# Mutational analysis of a nanobody against a bacterial endonuclease

## The starting design and its pose

The target is a bacterial endonuclease, an enzyme that cuts nucleic acid strands internally; the chain used here may be one domain of it.

Target sequence: MKPWYVYILRCADDTLYTGITNDLEMRLRTHAEGRGAKYTRGRLPVELLYREQATSRGEATRREMAIKRLPRQGKLALVGGQGG

The binder is a nanobody, a single antibody domain that contacts its target mainly through three loops, CDR1, CDR2 and CDR3.

Starting design: QVQLQESGGGLVQPGGSLRLSCAASGRTENIILMGWFRQAPGKGREFVASIFLLSGGADYTDSVKGRFTISRDNAKNTMYLQMNNLKPEDTATYYCARLRVTGGPYTESHVSHWGQGTQVTVSS

The two are predicted to dock like this:
Amino acid sequence: MKPWYVYILRCADDTLYTGITNDLEMRLRTHAEGRGAKYTRGRLPVELLYREQATSRGEATRREMAIKRLPRQGKLALVGGQGG
Amino acid sequence: QVQLQESGGGLVQPGGSLRLSCAASGRTENIILMGWFRQAPGKGREFVASIFLLSGGADYTDSVKGRFTISRDNAKNTMYLQMNNLKPEDTATYYCARLRVTGGPYTESHVSHWGQGTQVTVSS
């Protein structure tokens, strides 16, 4: 079973995108090919800033929703704390 | 904070081989794509090769296909460039790079972190 991740990308316009996946590399390739989310189309290249593993897809979805509610500074604080 | 350090450059004769290494340190857990660029005197940095660290999927500029092989050892956080059948036109400073992911050809504008560079000189 591949683990689920919640992740944050930095887009070319310096905005942040939050998503979930069970295959980070394939998901980033999908974004890069313009077949990812509408938000990331036209905002390439993208950079992975953050990932956290979730115990299930359901946990990943709940965590994704929580992260999306954070203001930009909250998302950046999460990114900065990851290396700690 | 990602730090990249190249090694393995040197002087070789035409037809010779070198293996470059790039050790990554710091916050390496979010690195997905790495590559090599090179800069000959008086030129910009040009793409040589890239590798997706998880799958090992690689891409190369046309002039090095069949002669250079990019690889990685994820346990050591190290990427390699095996350079065979070297030619004088391969003479350059070689840079390890962390790349942002895009669908197009890679250029230096897609690099988020650079190494310090290692010199490769191919001459008689």
């Amino acid at each position: 079973m591949k683990p689920w991740y919640v992740y944050i990308l930095r887009c070319a316009d310096d905005t942040l995108y939050t998503g979930i996946t069970n295959d980070l590399e394939m998901r980033l390739r999908t974004h890069a090919e313009g077949r990812g989310a509408k938000y990331t189309r036209g905002r390439l290249p993208v950079e992975l800033l953050y990932r956290e593993q979730a115990t299930s897809r359901g946990e990943a979805t709940r965590r994704e929703m929580a992260i999306k509610r954070l203001p930009r500074q909250g998302k950046l604080a999460l990114v900065g704390g990851q290396g700690g | 904070q990602v730090q990249l350090q190249e090694s393995g450059g040197g002087l070789v004769q035409p037809g010779g081989s070198l293996r470059l290494s790039c050790a990554a340190s710091g916050r390496t857990e979010n690195i997905i794509l790495m590559g090599w660029f090179r800069q000959a005197p008086g030129k910009g940095r040009e793409f040589v090769a890239s590798i997706f660290l998880l799958s090992g999927g690689a891409d190369y500029t046309d002039s090095v296909k069949g002669r250079f092989t990019i690889s990685r050892d994820n346990a050591k956080n190290t990427m390699y460039l095996q350079m065979n059948n070297l030619k004088p036109e391969d003479t350059a400073t070689y840079y390890c790079a962390r790349l942002r992911v895009t669908g197009g050809p890679y250029t230096e504008s897609h690099v988020s972190h650079w190494g310090q560079g290692t010199q490769v000189t191919v001459s008689s």

Residues are numbered sequentially along each chain, not by an antibody scheme. No binding was measured: the structures and the outcomes alike are the output of a structure prediction model.

In the starting pose, the nanobody covers a helical face of the target (Leu24, Glu25, Leu28, Arg29, Ala32), the adjoining loop (Leu44 to Val46) and the strand that follows (Glu47 to Arg51). CDR1 lies along the strand: Asn30 touches Leu48, Leu49 and Tyr50, and Ile32 sits against Leu28 and Leu48. CDR2 meets the helix, with Phe52 over Glu25 and Arg29, and Leu54 and Ser55 at Glu25. CDR3 covers the loop. There Arg98 and Arg100 form salt bridges with Glu47, Val101 and Gly103 pair through their backbones with Val46 and Ala32, and Thr102 and His110 rest against Pro45.

Each round below makes one edit to the best design so far, called the reference.

## Round 1: valine 101 to glutamate

Val101, in CDR3, lies against the target's Leu28 and shares a backbone-to-backbone hydrogen bond with Val46. The edit puts a negatively charged side chain in this apolar place.

In the presence of glutamate 101, binding to the target is predicted to be diminished, and the reference stays as it was. The model finds no reliable placement for the variant, so its contacts cannot be read. A likely reason is that a charged group is poorly suited to the apolar surface of Leu28.

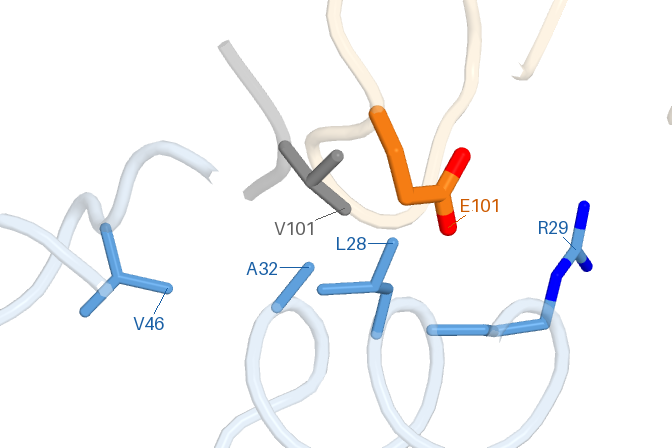
Valine 101 to glutamate in close-up, with the old side chain in gray, the new one in orange and the target's Leu28, Arg29, Ala32 and Val46 in blue. Here and below, any dashes link polar atoms that lie close in one sampled model; the description keeps to bonds found in a majority of the models.

## Round 2: leucine 53 to phenylalanine

Leu53, in CDR2, makes only marginal contact with the target's Glu25. The edit exchanges it for a larger, aromatic residue.

Probably, phenylalanine 53 leaves the binder holding the target just as tightly, by the model's estimate. The reference is kept. Phe53 also makes only slight contact with Glu25, so the added bulk seems to find little surface to cover.

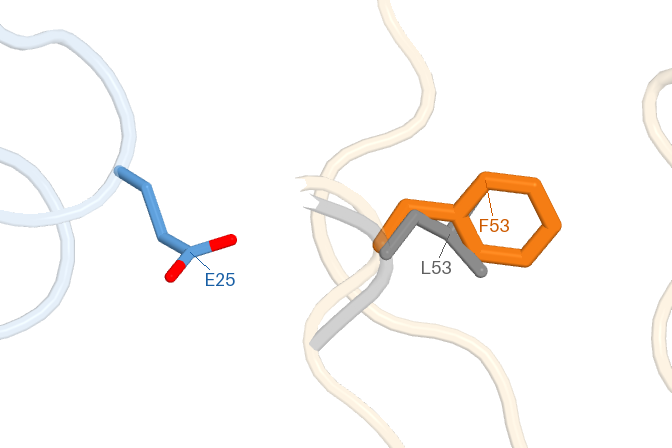
Leucine 53 to phenylalanine in close-up, with the target's Glu25.

## Round 3: arginine 27 to glutamine

Arg27, in CDR1, reaches with its side chain to the backbone of the target's Val79, forming a hydrogen bond. Glutamine is shorter and uncharged, though still polar.

Under glutamine 27, predicted binding to the target is essentially unaffected, and the reference does not change. The bond to Val79 is gone, leaving a faint contact with Gly83, and Thr102 no longer rests against Pro45. The bond to Val79 therefore appears to contribute little in this design.

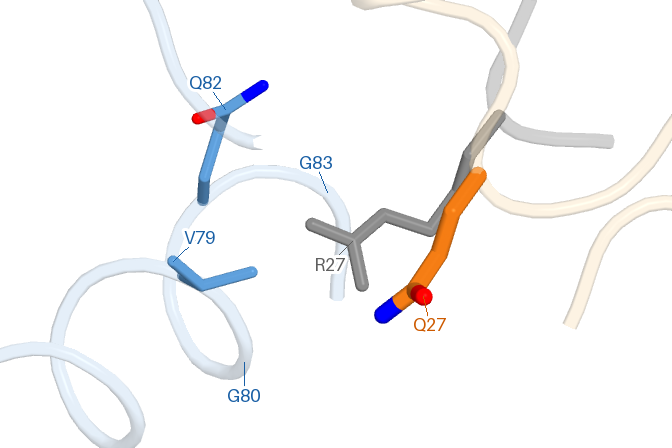
Arginine 27 to glutamine in close-up, with the target's Val79, Gly80, Gln82 and Gly83.

## Round 4: valine 101 to lysine

This edit returns to Val101, still in contact with Leu28 and paired through its backbone with Val46. It introduces a long side chain with a positive charge.

Against the reference, lysine 101 is predicted to leave a far poorer binder, and it is not carried forward. Again no dependable pose emerges. Since glutamate also fails here in the model, charge of either sign seems ill-suited to this apolar contact; why lysine fares worse than glutamate is not explained by the contacts.

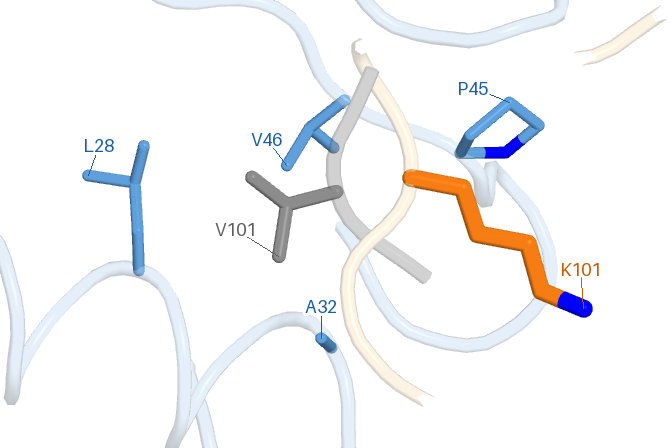
Valine 101 to lysine in close-up, with the variant laid onto the earlier design's pose and the target's Leu28, Ala32, Pro45 and Val46 shown.

## Round 5: isoleucine 32 to valine

Ile32, in CDR1, sits against Leu28 on the target's helix and Leu48 on its strand. The edit removes one carbon from the side chain and keeps it apolar.

The isoleucine 32 to valine substitution is predicted to be nearly neutral with respect to affinity for the target, so the reference stands. Val32 keeps both leucine contacts, which probably accounts for the small effect. The bond from Arg27 to Val79 disappears, as in round 3, again without a clear cost.

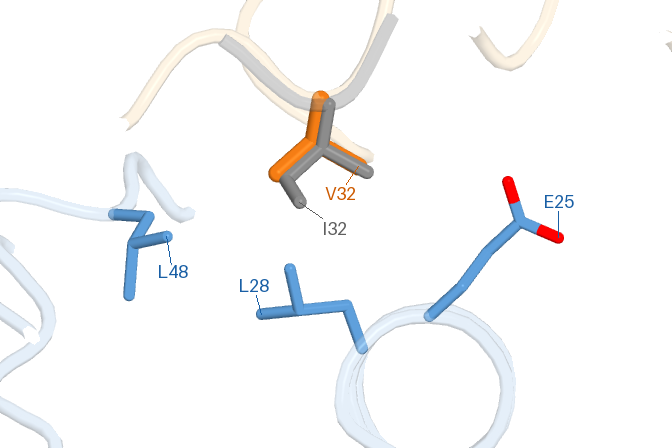
Isoleucine 32 to valine in close-up, with the target's Glu25, Leu28 and Leu48.

## Round 6: asparagine 30 to valine

Asn30, in CDR1, touches Leu48, Leu49 and Tyr50 on the target's strand, and its side chain hydrogen-bonds to the backbone of Leu49. Valine cannot make that bond, but it is apolar.

In the presence of valine 30, binding to the target is predicted to be greatly enhanced, and this design becomes the new reference. Val30 keeps its contacts with Leu48 and Leu49. The side chain of Arg27 now bonds to the backbone of Leu49 instead of Val79, and Ile32 gains a contact with Glu25. The likely reason is that an apolar side chain suits the two leucines better than a polar amide does.

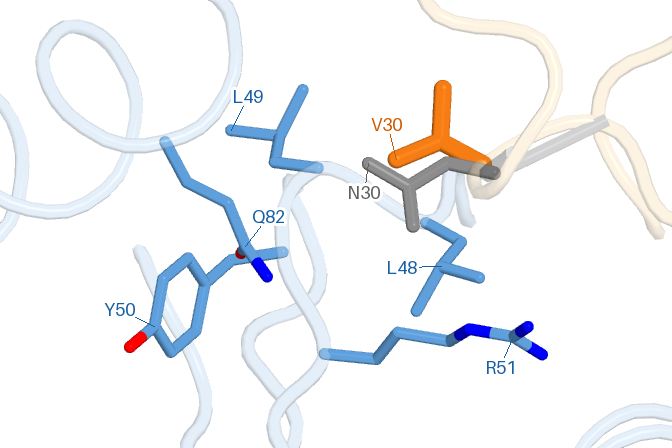
Asparagine 30 to valine in close-up, with the target's Leu48, Leu49, Tyr50, Arg51 and Gln82.

## Round 7: phenylalanine 52 to methionine

Phe52, in CDR2, lies against Glu25 and Arg29 on the target's helix. Methionine is also apolar and of fair size, but it is flexible and has no aromatic ring.

Probably, methionine 52 leaves the binder holding the target less tightly, according to the model, and the reference is retained. Met52 keeps Glu25 but loses Arg29. Elsewhere, Val30 loses Leu48 and Arg100 loses Pro45 and Glu47. The missing ring may explain the result, though the changes at a distance could contribute.

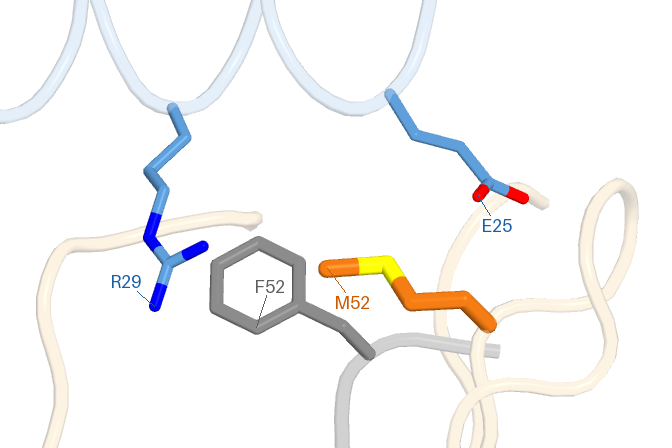
Phenylalanine 52 to methionine in close-up, with the target's Glu25 and Arg29.

## Round 8: arginine 27 to serine

In the current reference, the side chain of Arg27 bonds to the backbone of the target's Leu49 and also lies against Gly83. Serine is polar but much shorter.

Under serine 27, predicted binding to the target is worse, and the edit is dropped. Ser27 has no lasting contact with the target, and the whole binder settles differently: Val101 loses its backbone bond to Val46, and Arg100 and Thr102 leave Pro45. Serine is probably too short to replace what arginine does here.

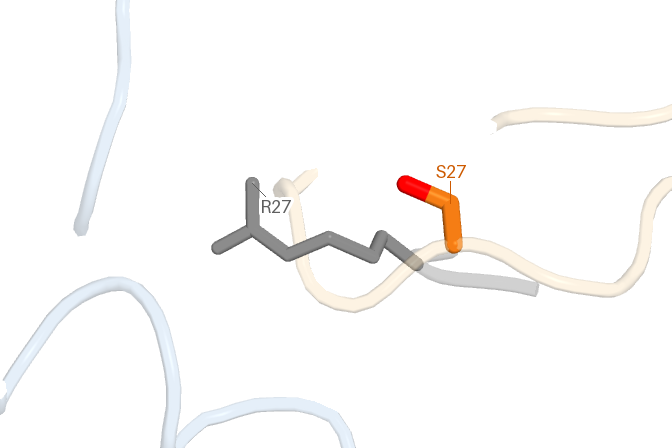
Arginine 27 to serine in close-up, with the old binder laid onto the new pose and no target residue close enough to be drawn.

## Round 9: threonine 102 to valine

Thr102, in CDR3, rests against the target's Pro45. Valine is close to it in size but lacks the hydroxyl group.

Against the reference, valine 102 is predicted to leave a poorer binder, and the reference is unchanged. Val102 drifts from Pro45 to slight contact with Arg29 and Ala32. Arg98 loses both its salt bridge with Glu47 and its bond to the backbone of Leu48, and this loss of a charge pair is the likelier source of the harm.

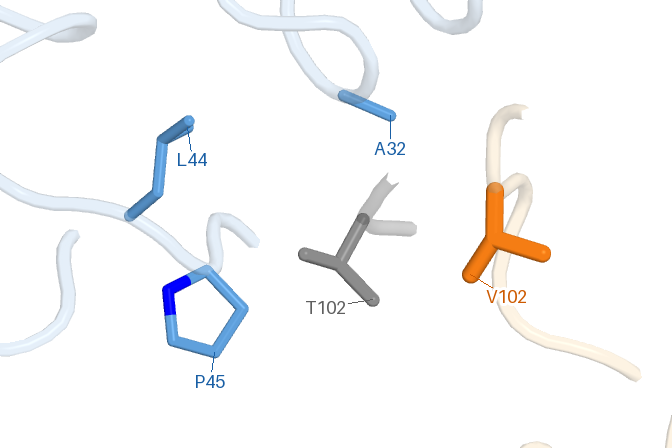
Threonine 102 to valine in close-up, with the target's Ala32, Leu44 and Pro45.

## Round 10: arginine 27 to phenylalanine

Arg27 still bonds to the backbone of Leu49 and touches Gly83. This edit replaces it with a bulky aromatic residue.

The arginine 27 to phenylalanine substitution is predicted to reduce affinity for the target, and it is not kept. Phe27 only grazes Val79, and the binder moves on the target. Val101 loses its backbone bond to Val46, and Arg98 its bond to Leu48. Phenylalanine has size but no side-chain group able to hydrogen-bond to Leu49, which probably matters.

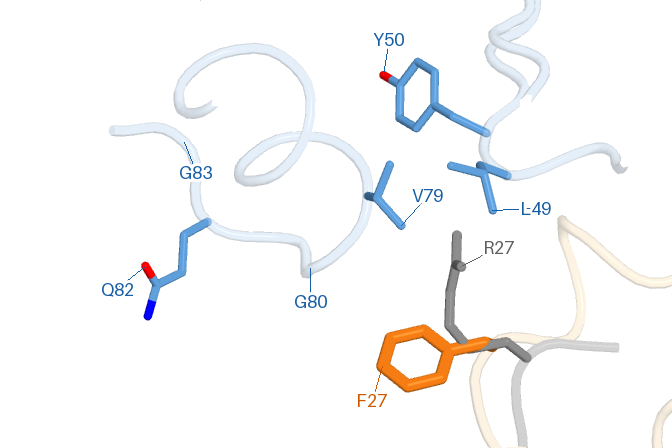
Arginine 27 to phenylalanine in close-up, with the target's Leu49, Tyr50, Val79, Gly80, Gln82 and Gly83.

## Round 11: valine 101 to leucine

In the reference, Val101 touches Leu28 and Ala32 and keeps its backbone bond to Val46. Leucine is apolar too, and one carbon larger.

In the presence of leucine 101, binding to the target is predicted to be enhanced, and the edit joins valine 30 in the new reference. Leu101 touches Leu28 and Val46 and retains the backbone bond. Some contacts elsewhere are lost, including that of His110 with Pro45. The gain probably reflects the larger apolar side chain among apolar neighbors.

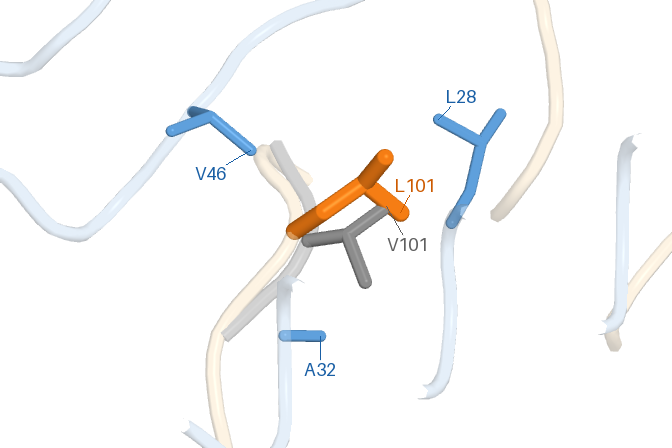
Valine 101 to leucine in close-up, with the target's Leu28, Ala32 and Val46.

## Round 12: serine 55 to aspartate

Ser55, in CDR2, hydrogen-bonds to the target's Glu25 through both its backbone and its side chain. Aspartate brings a negative charge to this spot.

Probably, aspartate 55 leaves the binder holding the target less tightly, in the model's prediction, and the reference remains. Asp55 forms a salt bridge with Arg29, but both bonds to Glu25 are gone. Repulsion between two acidic side chains is a plausible cause, one that the new salt bridge does not offset.

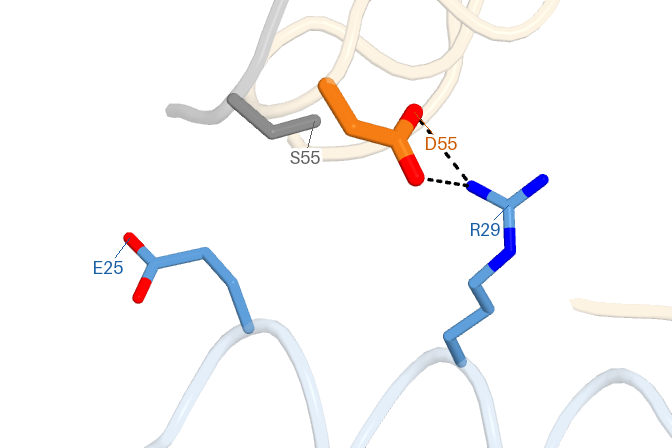
Serine 55 to aspartate in close-up, with the target's Glu25 and Arg29.

## Round 13: serine 112 to asparagine

Ser112, near the end of CDR3, has only a slight contact with the target's Glu47. Asparagine is larger and carries an amide.

Under asparagine 112, predicted binding to the target is about the same, and the reference is kept. Asn112 does gain a hydrogen bond to Glu47. Why this brings no visible benefit is not clear from the contacts; a single added polar bond evidently need not help.

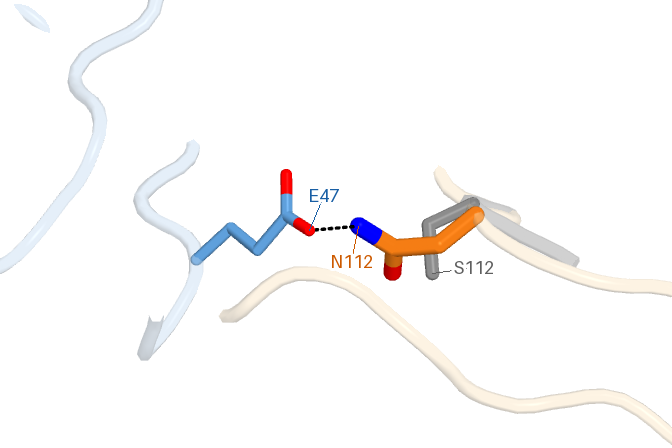
Serine 112 to asparagine in close-up, with the target's Glu47.

## Round 14: arginine 100 to isoleucine

Arg100, in CDR3, lies against the target's Pro45, with the acidic Glu47 close by. Isoleucine is apolar and uncharged.

Against the reference, isoleucine 100 is predicted to leave a far poorer binder, and it goes no further. Ile100 keeps no stable contact with the target. Leu101 loses its backbone bond to Val46, and Arg98 its contact with Glu47. The loss of a positive charge near Glu47 is a likely part of the reason.

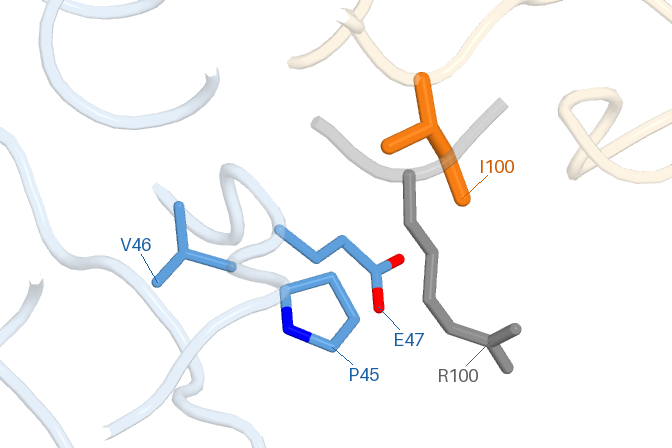
Arginine 100 to isoleucine in close-up, with the target's Pro45, Val46 and Glu47.

## Round 15: phenylalanine 52 to isoleucine

Phe52 still covers Glu25 and Arg29. Isoleucine is apolar, but smaller and without a ring.

The phenylalanine 52 to isoleucine substitution is predicted to reduce affinity for the target strongly, and the reference stands. Ile52 touches the same two residues, so the list of contacts does not explain the drop. Like methionine in round 7, however, isoleucine lacks the aromatic ring, which may be what this position needs.

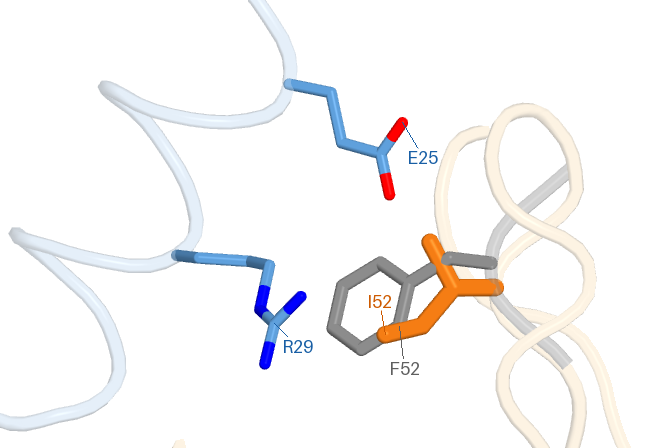
Phenylalanine 52 to isoleucine in close-up, with the target's Glu25 and Arg29.

## Round 16: glycine 103 to serine

Gly103, in CDR3, pairs with the target's Ala32, backbone to backbone. Serine adds a small polar side chain.

In the presence of serine 103, binding to the target is predicted to be much the same, and the reference does not change. The bond to Ala32 persists, and Ser55 gains one to Arg29. Because the contact here belongs to the backbone, a small side chain probably matters little.

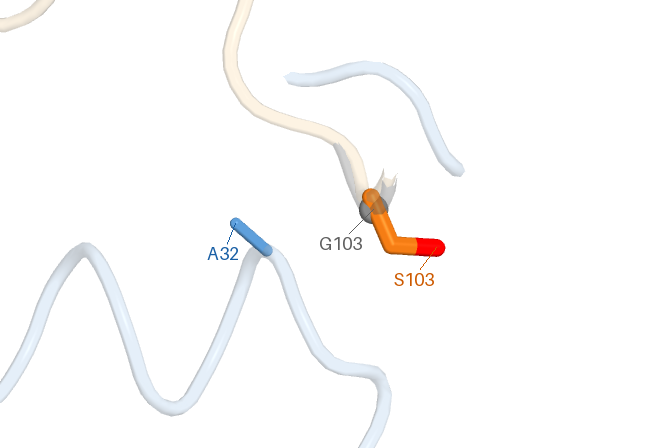
Glycine 103 to serine in close-up, with the target's Ala32.

## Round 17: leucine 54 to arginine

Leu54, in CDR2, lies against the target's Glu25 and hydrogen-bonds to it through its backbone. The edit replaces an apolar side chain with a long, positively charged one.

Probably, arginine 54 leaves the binder holding the target more tightly, as the model sees it, and the edit joins valine 30 and leucine 101 in the new reference. Arg54 keeps both contacts with Glu25. Ile32 also gains Leu24, and His110 regains Pro45. The likely reason is the attraction between a positive side chain and the acidic Glu25, although no salt bridge is seen.

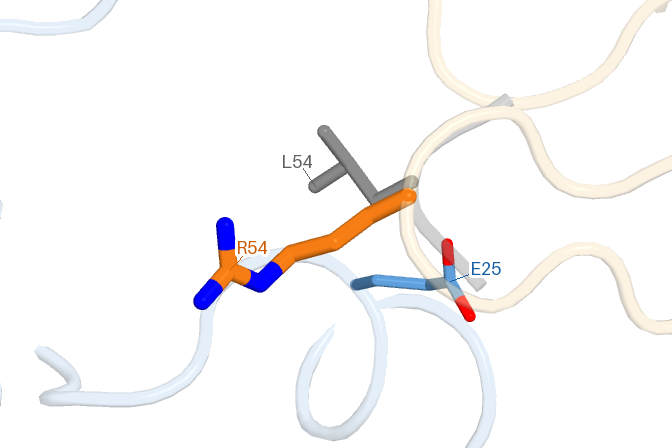
Leucine 54 to arginine in close-up, with the target's Glu25.

## Round 18: arginine 98 to aspartate

Arg98, in CDR3, forms a salt bridge with the target's Glu47, and its side chain also bonds to the backbone of Leu48. Aspartate reverses the charge.

Under aspartate 98, predicted binding to the target is far worse, and the edit is discarded. No trustworthy pose is found. An acidic residue facing Glu47 would probably replace attraction with repulsion.

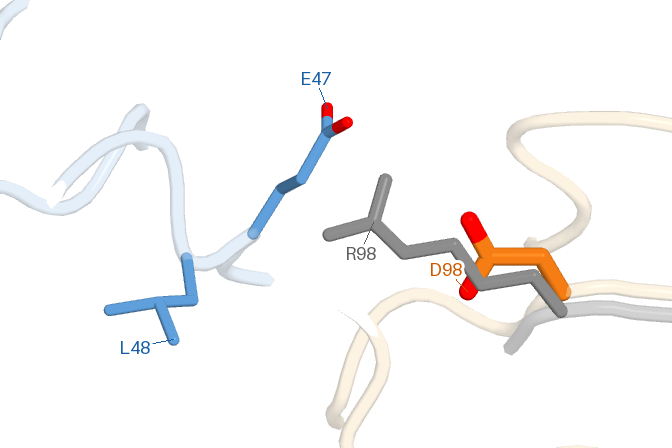
Arginine 98 to aspartate in close-up, with the target's Glu47 and Leu48.

## Round 19: leucine 101 to serine

Leu101 touches Leu28 and keeps the backbone bond to Val46. Serine is small and polar.

Against the reference, serine 101 is predicted to leave a far poorer binder, and it is rejected. The model again gives no pose to rely on. Serine probably offers too little apolar surface to Leu28.

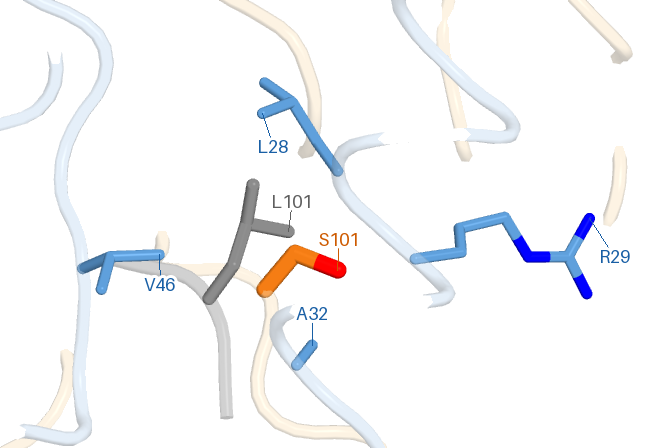
Leucine 101 to serine in close-up, with the variant laid onto the earlier design's pose and the target's Leu28, Arg29, Ala32 and Val46 shown.

## The final design

The best design overall is the reference from round 17, which carries valine 30, arginine 54 and leucine 101. It is predicted to bind far better than the starting design, in a pose the model holds with confidence.

Final design: QVQLQESGGGLVQPGGSLRLSCAASGRTEVIILMGWFRQAPGKGREFVASIFLRSGGADYTDSVKGRFTISRDNAKNTMYLQMNNLKPEDTATYYCARLRLTGGPYTESHVSHWGQGTQVTVSS

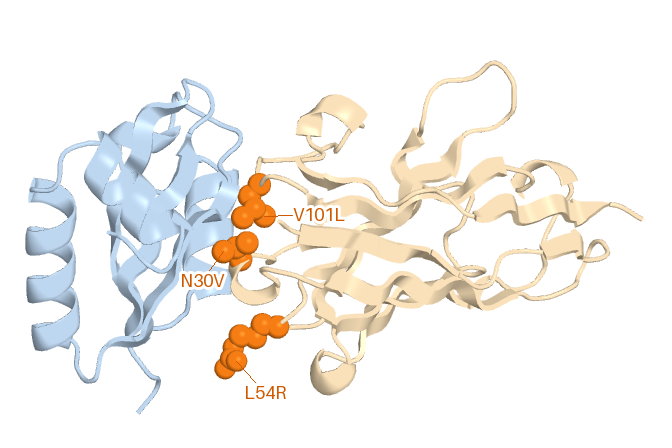
The whole final complex, with the target in pale blue, the binder in pale orange and the side chains that differ from the start as orange spheres.

## What this target wants from a binder

The predictions favor apolar side chains where the binder meets the target's leucines. Position 30, beside Leu48 and Leu49, prefers valine to asparagine. Position 101, beside Leu28, prefers leucine to valine, while glutamate, lysine and serine all do badly. Position 32 tolerates either isoleucine or valine.

Around the target's acidic residues, the predictions favor positive charge and disfavor negative charge. Arg98 and Arg100 serve Glu47, and aspartate at 98 or isoleucine at 100 is costly. Near Glu25, arginine at 54 helps, whereas aspartate at 55 hurts despite its salt bridge with Arg29. Position 52, over Glu25 and Arg29, appears to need the aromatic ring of phenylalanine.

Position 27 depends on context. Glutamine is tolerated in the starting design, but once valine 30 is present and Arg27 bonds to Leu49, serine and phenylalanine both weaken the prediction. Glutamine was not tried in that later setting. Threonine is preferred to valine at 102, though the reason is less certain.

Positions 53, 103 and 112 leave more freedom, at least for the single edit tried at each. As asparagine 112 shows, an extra hydrogen bond is no guarantee of improvement. The main things to avoid are charged or small polar side chains against Leu28, acidic ones facing Glu25 or Glu47, and edits that disturb the backbone pairing of CDR3 with Val46.